User: The target is the DRBM domain-containing protein from Amanita muscaria.

Target sequence: MSTVGQPPISTAAPKVLLNNRCKGRANIEYETSKRGLDHQPTYTCAVQINGTTWGTGSGASKKDAENAAAAAAVKHGDERGAFNAF

Starting nanobody, numbered sequentially: QVQLVESGGGVVQPGRSLRLSCAASGSTSGLEAMGWYRQAPGKQRELVASINTGTGKTNYADSVKGRFTISRDNSKNTMYLQMNSLKPEDTAVYYCYARKVVRGGSGGLSLYDYWGQGTQVTVSS

The predicted pose of the binder on its target:
Amino acid sequence: MSTVGQPPISTAAPKVLLNNRCKGRANIEYETSKRGLDHQPTYTCAVQINGTTWGTGSGASKKDAENAAAAAAVKHGDERGAFNAF
Amino acid sequence: QVQLVESGGGVVQPGRSLRLSCAASGSTSGLEAMGWYRQAPGKQRELVASINTGTGKTNYADSVKGRFTISRDNSKNTMYLQMNSLKPEDTAVYYCYARKVVRGGSGGLSLYDYWGQGTQVTVSS
């Protein structure tokens, strides 16, 4: 694909964006854990790409934590040019 | 916390080889990955090669596959980049990089990135 600009990172689709940045060629795994009180839980997530942690995130739900971790991983890869290995 | 010191850069003719070394010291427990990035004048920094410290799995930029080899000596906390068949387009400052993962008191993971100072590699006739 050409250098046409990507849309801004959206919390609605960061997992899809991460997969697209990896060109569908990476093993992407989300590891999420729950902490805190049952009525006020906090979820934290680390996303691994081919066994290496690329981002972390947290939120009030598993979905929010995973989306935050994915967004952080996209930012990490974009800032460093790391997606050129996929 | 973690210090990375590169060595092995220099000026070489096209087709020759260089070997870069990166020594890690300090609080090195929890290093999950190490790698090499490079930045040429006027270009963005880009990944060259990486290695997972647990599994030994490597990744390479397409532009260096088959020519460069990353390796690690676990006993010395030292990482290497063997650069064969060097081309003028490999000219750049090469940076050692490490990612550390630490589980915090709250159980969440903290990621720390460490960079070396860089070593110049110049490939010209």
């Amino acid at each position: 694909m050409s250098t046409v600009g990507q849309p801004p990172i959206s919390t609605a689709a960061p997992k899809v964006l991460l997969n697209n940045r990896c060109k569908g060629r990476a093993n992407i795994e989300y590891e999420t854990s729950k902490r805190g009180l049952d009525h006020q839980p906090t979820y934290t997530c680390a996303v691994q790409i081919n066994g290496t942690t690329w981002g972390t995130g947290s939120g009030a739900s598993k979905k929010d934590a995973e989306n935050a971790a994915a967004a952080a991983a996209v930012k990490h890869g974009d800032e460093r040019g790391a997606f050129n290995a996929f | 916390q973690v210090q990375l010191v590169e060595s092995g850069g220099g000026v070489v003719q096209p087709g020759r080889s260089l070997r870069l070394s990166c020594a890690a010291s300090g609080s090195t427990s929890g290093l999950e990955a190490m790698g090499w990035y490079r930045q040429a004048p006027g270009k963005q920094r880009e990944l060259v090669a990486s290695i997972n410290t647990g599994t030994g799995k490597t990744n390479y930029a397409d532009s260096v596959k088959g020519r460069f080899t990353i390796s690690r000596d676990n006993s010395k906390n030292t990482m290497y980049l063997q650069m064969n068949s060097l081309k003028p387009e490999d000219t750049a400052v090469y940076y050692c990089y490490a990612r550390k993962v630490v589980r915090g008191g709250s159980g969440g993971l903290s990621l720390y990135d460490y960079w070396g100072q860089g070593t110049q590699v110049t490939v010209s006739s």

Advisor: All structures and binding outcomes here are predicted by a model, not measured.

User: What happens in the first round, with the nanobody's Asn59 to Ser, Arg99 to Thr, Gly108 to Ser and Leu111 to Glu?

Advisor: The variant underperforms in silico, and its placement is uncertain. In the starting CDR3, Arg99 hydrogen-bonds to target His76 and the backbone of Thr53 and Trp54, while Leu111 rests on target Thr53, Gly55 and Thr56. Glutamate may be costly to bury there, though no substitution is isolated.

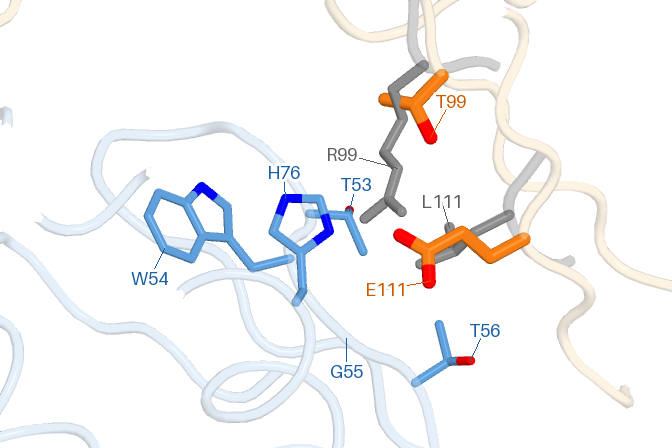
Leu111 to Glu and Arg99 to Thr near target Thr53 to Thr56 and His76, with old side chains gray, new ones orange and target residues blue. The close-ups each come from a single predicted structure, whose polar contacts are dashed; the description keeps to bonds found in a majority of the models.

User: What about Arg99 to Lys, Gly107 to Ser, Gly108 to Leu and Asp113 to Ser, all in CDR3?

Advisor: This is a much poorer predicted binder, with no reliable pose. Asp113 forms a salt bridge with target Arg80, and uncharged serine cannot replace it, which may contribute.

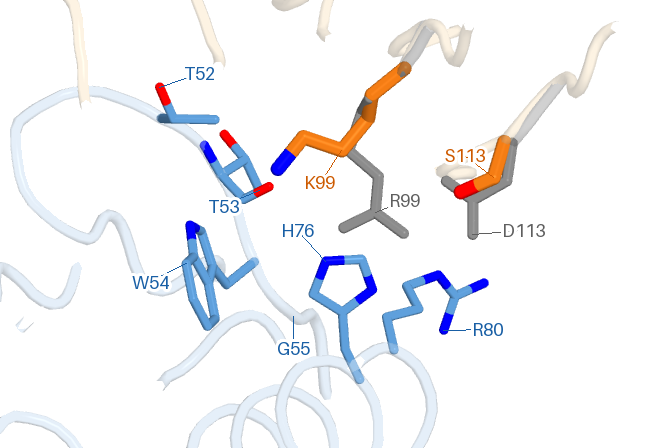
Arg99 to Lys and Asp113 to Ser, overlaid on the parent pose near target Thr53, His76 and Arg80.

User: And Gly54 to Arg, Arg99 to Thr, Ser106 to Asp and Leu111 to Ile?

Advisor: It performs about the same in silico, so the starting design remains the parent sequence. Thr99 gives up arginine's hydrogen bonds, and position 106 loses its backbone bond to target Arg35. Ile111 keeps leucine's contacts and adds target Trp54, while the nanobody's Tyr97 engages target Arg80. Gains may offset losses, and Arg99 appears replaceable in this setting.

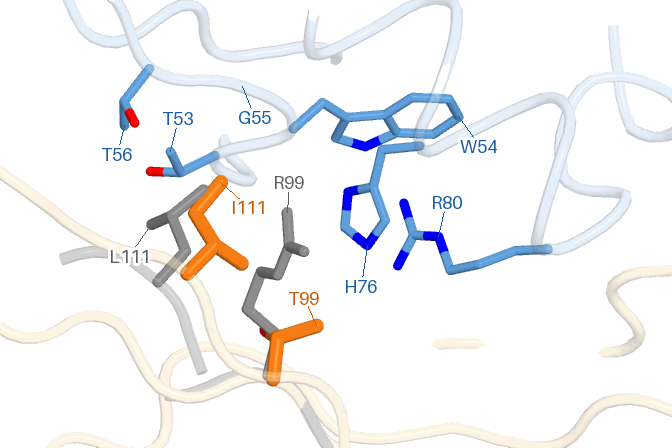
Leu111 to Ile and Arg99 to Thr near target Thr53 to Thr56, His76 and Arg80.

User: How do Asn59 to Val, Tyr97 to Arg, Arg99 to Met and Leu111 to Gln fare?

Advisor: They are predicted to destabilize the complex greatly, leaving no dependable structure. Tyr97 lies near target His76 and Arg80, where arginine could meet repulsion, and Gln111 makes a nonpolar contact polar.

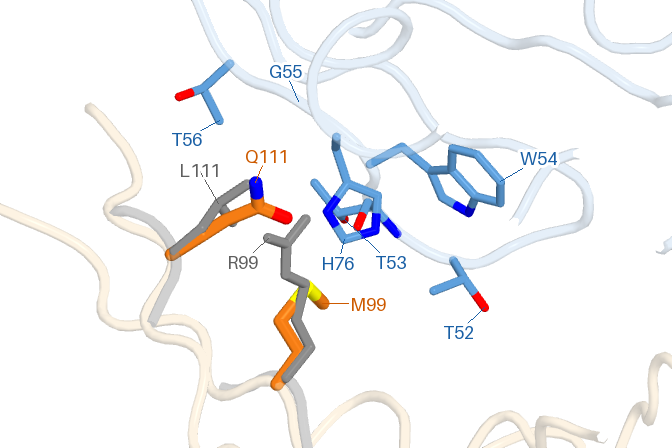
Arg99 to Met and Leu111 to Gln, overlaid on the parent pose near target Thr52 to Thr56 and His76.

User: Next are Tyr97 to Phe, Arg99 to Asn, Gly108 to Arg and Leu109 to Asn.

Advisor: The result is a poorer predicted binder whose pose is unresolved. Asn99 may be too short for arginine's hydrogen bonds, and Arg108 would put a positive charge near target Arg35. Their separate effects are unknown.

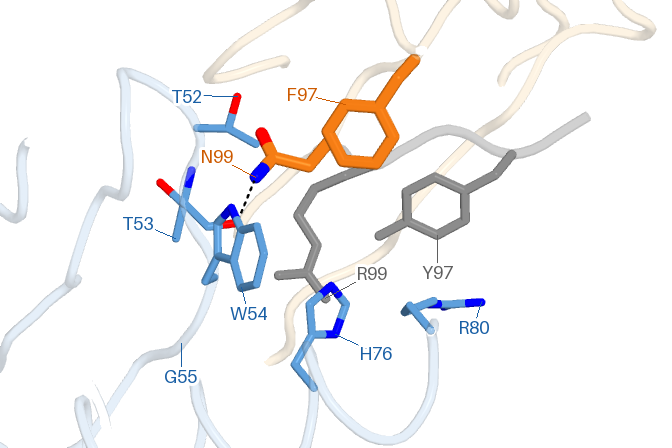
Arg99 to Asn and Tyr97 to Phe near target Thr53, His76 and Arg80.

User: What about Tyr97 to Arg with Gly105 to Ser?

Advisor: The pair underperforms badly in silico and cannot be placed with confidence. Gly105 has no steady target contact, so repulsion between Arg97 and target Arg80 is a plausible cause, though losing glycine could also constrain CDR3.

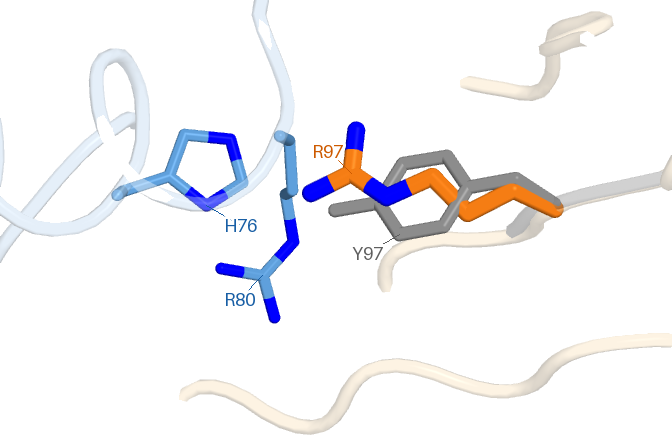
Tyr97 to Arg, overlaid on the parent pose near target His76 and Arg80.

User: In CDR2, what do Gly54 to Lys and Lys57 to Tyr do?

Advisor: They are predicted to stabilize the complex, and both enter the parent sequence. Lys57 only grazes target Asn50, whereas Tyr57 lies against it and hydrogen-bonds to it, as suits a ring bearing a hydroxyl. Lys54 makes no steady contact, so tyrosine is the likelier contributor. At target Arg80, the nanobody gains a hydrogen bond from Tyr97 and loses packing from Trp115.

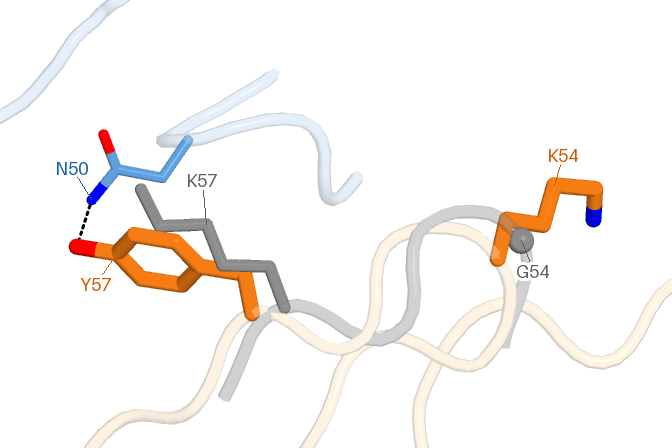
Lys57 to Tyr and Gly54 to Lys, with target Asn50.

User: And Glu32 to Gln in CDR1, with Asn52 to Thr in CDR2?

Advisor: This variant underperforms the parent sequence in silico. Gln32 keeps glutamate's packing and its hydrogen bonds to target Thr53. Thr52 in the nanobody touches target Gly51 but loses asparagine's hydrogen bonds to target Gly51 and Thr52, making it the likelier cause.

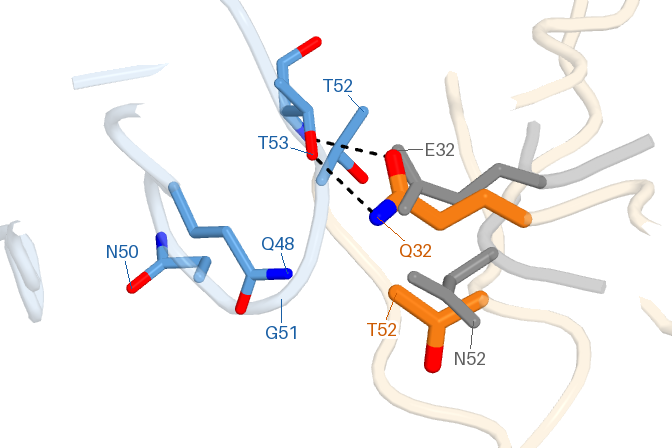
Glu32 to Gln and Asn52 to Thr near target Gln48 and Asn50 to Thr53.

User: What comes of Asn59 to Gly, Tyr97 to Ala, Ser106 to Ala and Leu109 to Asp?

Advisor: A far poorer predicted binder results, without a trustworthy pose. Ala97 cannot make tyrosine's hydrogen bond to target Arg80, and Asp109 brings charge close to target Ala46 and Thr56. Either might matter.

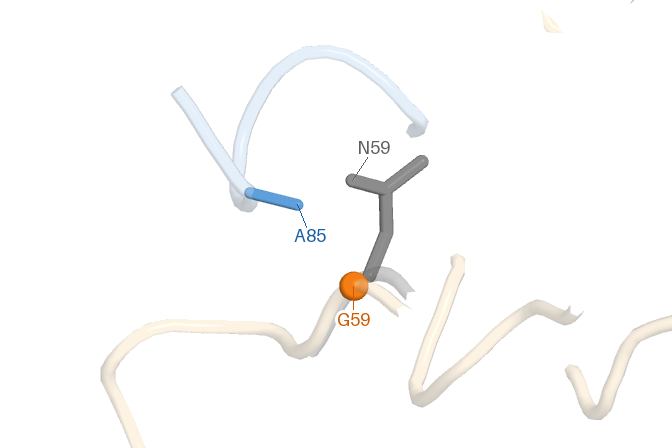
Asn59 to Gly, overlaid on the parent pose near target Ala85.

User: How about Ser106 to Lys and Leu111 to Tyr?

Advisor: In silico they underperform by a wide margin, and the binding mode is unclear. Ser106 bonds through its backbone to target Arg35, which could repel lysine. Tyrosine may be too bulky for leucine's place against the target strand.

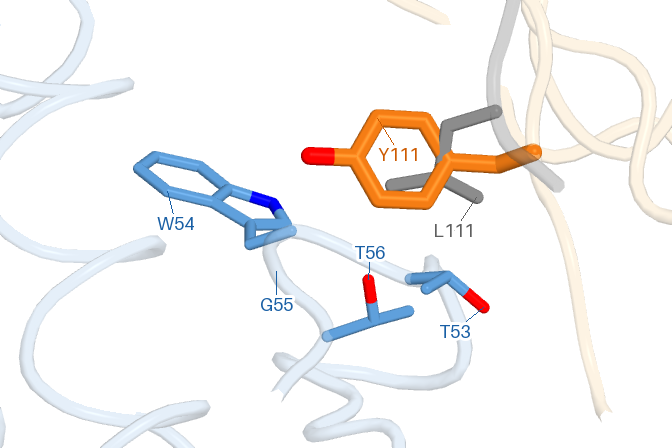
Leu111 to Tyr near target Thr53 to Thr56.

User: Then Thr53 to Ile, Gly108 to Tyr, Ser110 to Gly and Leu111 to Ile in the nanobody?

Advisor: These are predicted to destabilize the complex strongly. Ile111 keeps target Thr53 and Thr56 but loses Gly55, Tyr108 finds no steady partner, and framework Leu47 loses its backbone bond to target Gly81. Round three tolerates similar changes at 111 and 47, so the contacts leave this drop largely unexplained.

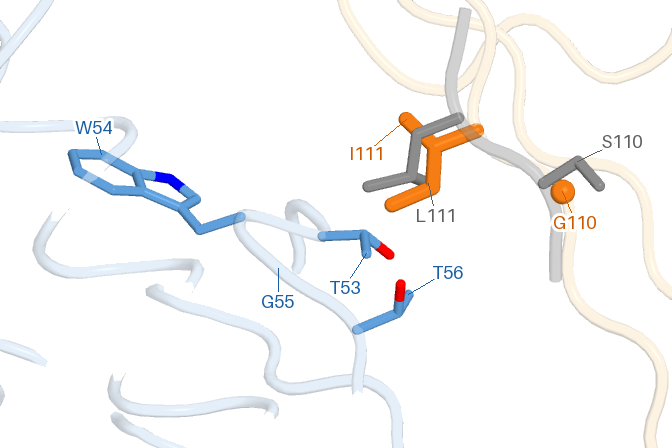
Leu111 to Ile and Ser110 to Gly near target Thr53 to Thr56.

User: What do Arg99 to Glu and Ser106 to Thr do?

Advisor: They give a much poorer predicted binder with no settled pose. Glutamate might seem suited to nearby target Arg80, but it cannot donate hydrogen bonds to the backbone of target Thr53 and Trp54, and it could repel the nanobody's Glu32 or Asp113. Thr106 may share the blame.

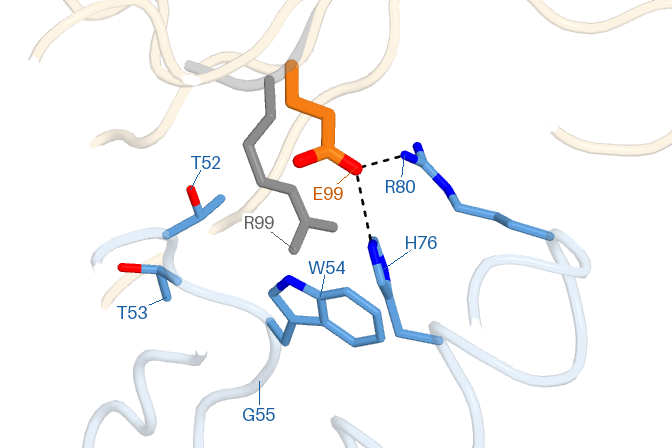
Arg99 to Glu near target Thr52 to Gly55, His76 and Arg80.

User: And Glu32 to Leu with Val101 to Gln?

Advisor: The variant falls far below the parent sequence in silico, and its pose is uncertain. Leucine's side chain cannot reproduce glutamate's hydrogen bonds to target Thr53. That seems a larger loss than Val101's faint contact with the same residue.

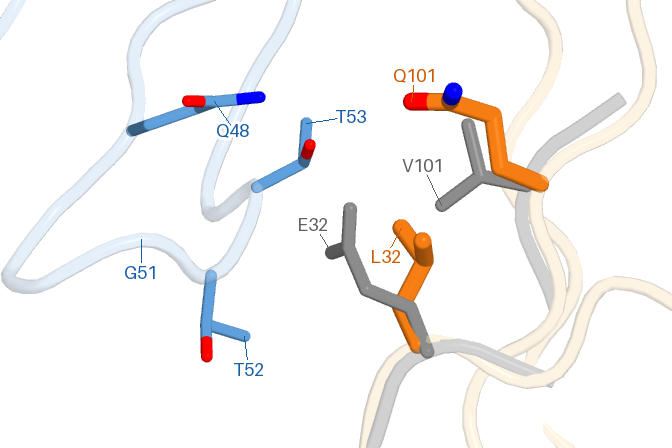
Glu32 to Leu and Val101 to Gln, overlaid on the parent pose near target Gln48 and Gly51 to Thr53.

User: What about Gly30 to Ser, Asn59 to Met, Tyr112 to Glu and Asp113 to Glu?

Advisor: This is a better predicted binder and becomes the parent sequence. Asn59 only brushes target Ala85, while the longer, nonpolar Met59 nestles against Ala85 and Phe86. Glu113 preserves the salt bridge with target Arg80, and Ser30 and Glu112 make no steady contact. Elsewhere, the nanobody's Gln44 and Leu109 gain hydrogen bonds to target Asp78 and Thr56, respectively, and Tyr97 loses its bond to Arg80. Methionine may help, but the credit belongs to the set.

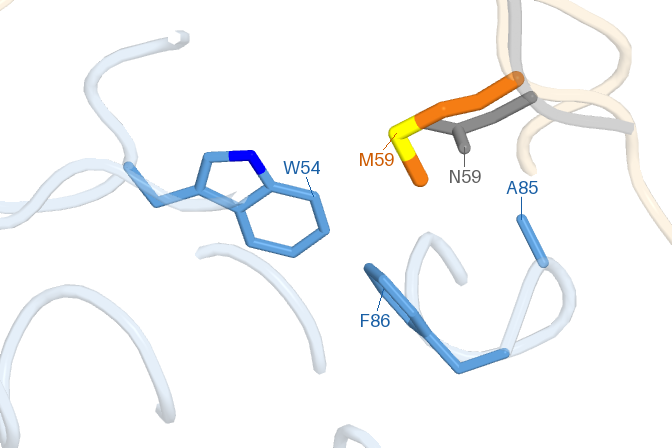
Asn59 to Met near target Trp54, Ala85 and Phe86.

User: How do Glu32 to Arg and Tyr97 to Phe compare?

Advisor: They are predicted to destabilize the complex severely, with no convincing pose. Tyr97 now only skims target His76, which points toward position 32. Arginine is longer than glutamate and its side chain only donates hydrogen bonds, so it may fit target Thr53 poorly.

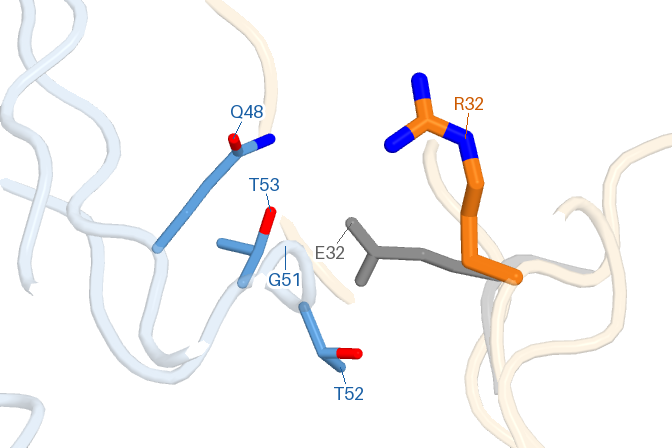
Glu32 to Arg, overlaid on the parent pose near target Gln48 and Gly51 to Thr53.

User: And Asn52 to Ser with Gly107 to Leu?

Advisor: Predicted binding is essentially unchanged, and neither is kept. Ser52 loses asparagine's hydrogen bonds, Tyr57 loses its bond to target Asn50, and Leu107 has no steady contact. The nanobody's Ala33 and Arg99 pick up contacts with target Thr52, perhaps compensating. Asn52's bonds therefore look dispensable here.

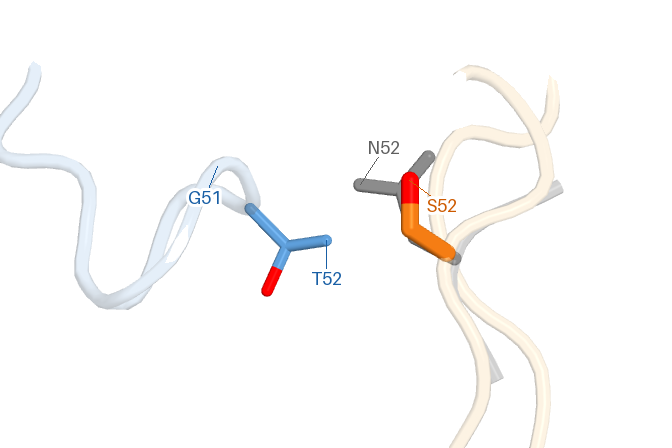
Asn52 to Ser near target Gly51 and Thr52.

User: What happens with Glu32 to Gln and Gly108 to Asp?

Advisor: The pair outperforms in silico and joins the parent sequence. Gly108 has only a faint contact with target Thr44, but Asp108 forms a salt bridge with target Arg35 and a hydrogen bond to Ser58. Gln32 keeps the bonds to target Thr53 while losing some packing. Around target Asn50, Tyr57's hydrogen bond goes and Met59 adds contact. The new charge pair is the likeliest benefit, though it is not isolated.

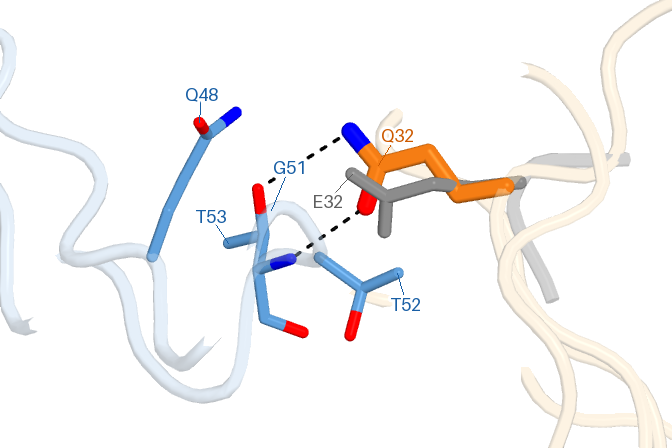
Glu32 to Gln near target Gln48 and Gly51 to Thr53.

User: Next are Asn52 to Phe and Arg99 to His.

Advisor: These make a far poorer predicted binder. Phe52 touches target Gly51 without asparagine's backbone hydrogen bond, and His99 keeps the bond to target Thr53 but loses the one to Thr52. The nanobody's Ala33 also loses contact with target Thr52, suggesting that the rings fit poorly around this residue.

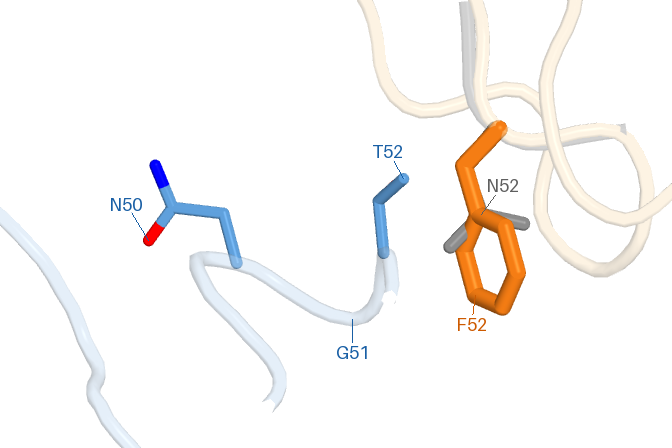
Asn52 to Phe near target Asn50, Gly51 and Thr52.

User: And Gln32 to Tyr with Tyr57 to Phe?

Advisor: The variant underperforms heavily in silico and has no reliable placement. Phe57 retains a ring that could rest on target Asn50, whereas Tyr32 probably cannot match glutamine's hydrogen bonds to target Thr53, making it the stronger suspect.

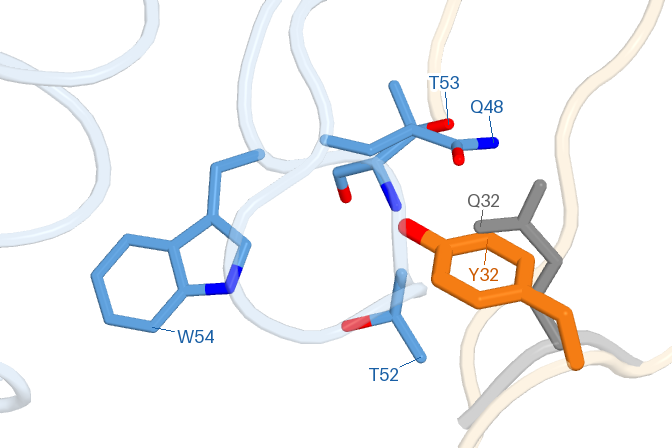
Gln32 to Tyr, overlaid on the parent pose near target Gln48 and Thr52 to Trp54.

User: Which design is best overall?

Advisor: The design from round seventeen is a far better predicted binder than the start, with a confidently modelled interface. It carries Ser30, Gln32, Lys54, Tyr57, Met59, Asp108, Glu112 and Glu113.

Final sequence: QVQLVESGGGVVQPGRSLRLSCAASGSTSSLQAMGWYRQAPGKQRELVASINTKTGYTMYADSVKGRFTISRDNSKNTMYLQMNSLKPEDTAVYYCYARKVVRGGSGDLSLEEYWGQGTQVTVSS

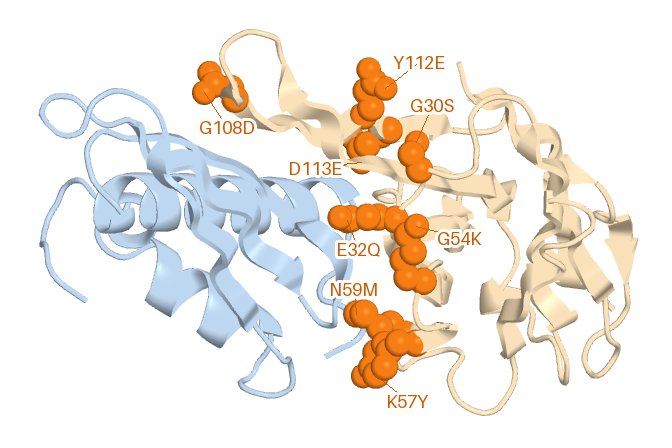
The final complex, with the target pale blue, the nanobody pale orange and side chains that differ from the start as orange spheres.

User: What does this target want from a binder?

Advisor: The predictions favor hydrogen bonding and close packing along the target strand from Thr52 to Thr56. On the nanobody, that means glutamine or glutamate at 32, a compact polar residue such as asparagine or serine at 52, and an aliphatic side chain such as leucine at 111. Arg99 bonds to the same strand, although one combination tolerates threonine.

They also favor acidic partners for the target's arginines, with Asp108 facing Arg35 and glutamate or aspartate at 113 facing Arg80. Tyr57 and Met59 cover target Asn50, and Met59 reaches Ala85 and Phe86. Framework Tyr37, Gln44, Glu46, Leu47 and Asp62 hold the target stretch from Asp78 to Asn84, though no round varies them.

Poorer predicted binders carry positive charge at 97, 106 or 108, leucine, arginine or tyrosine at 32, phenylalanine at 52, or polar or aromatic residues at 111. These are best avoided, with the caution that each appears only alongside other substitutions.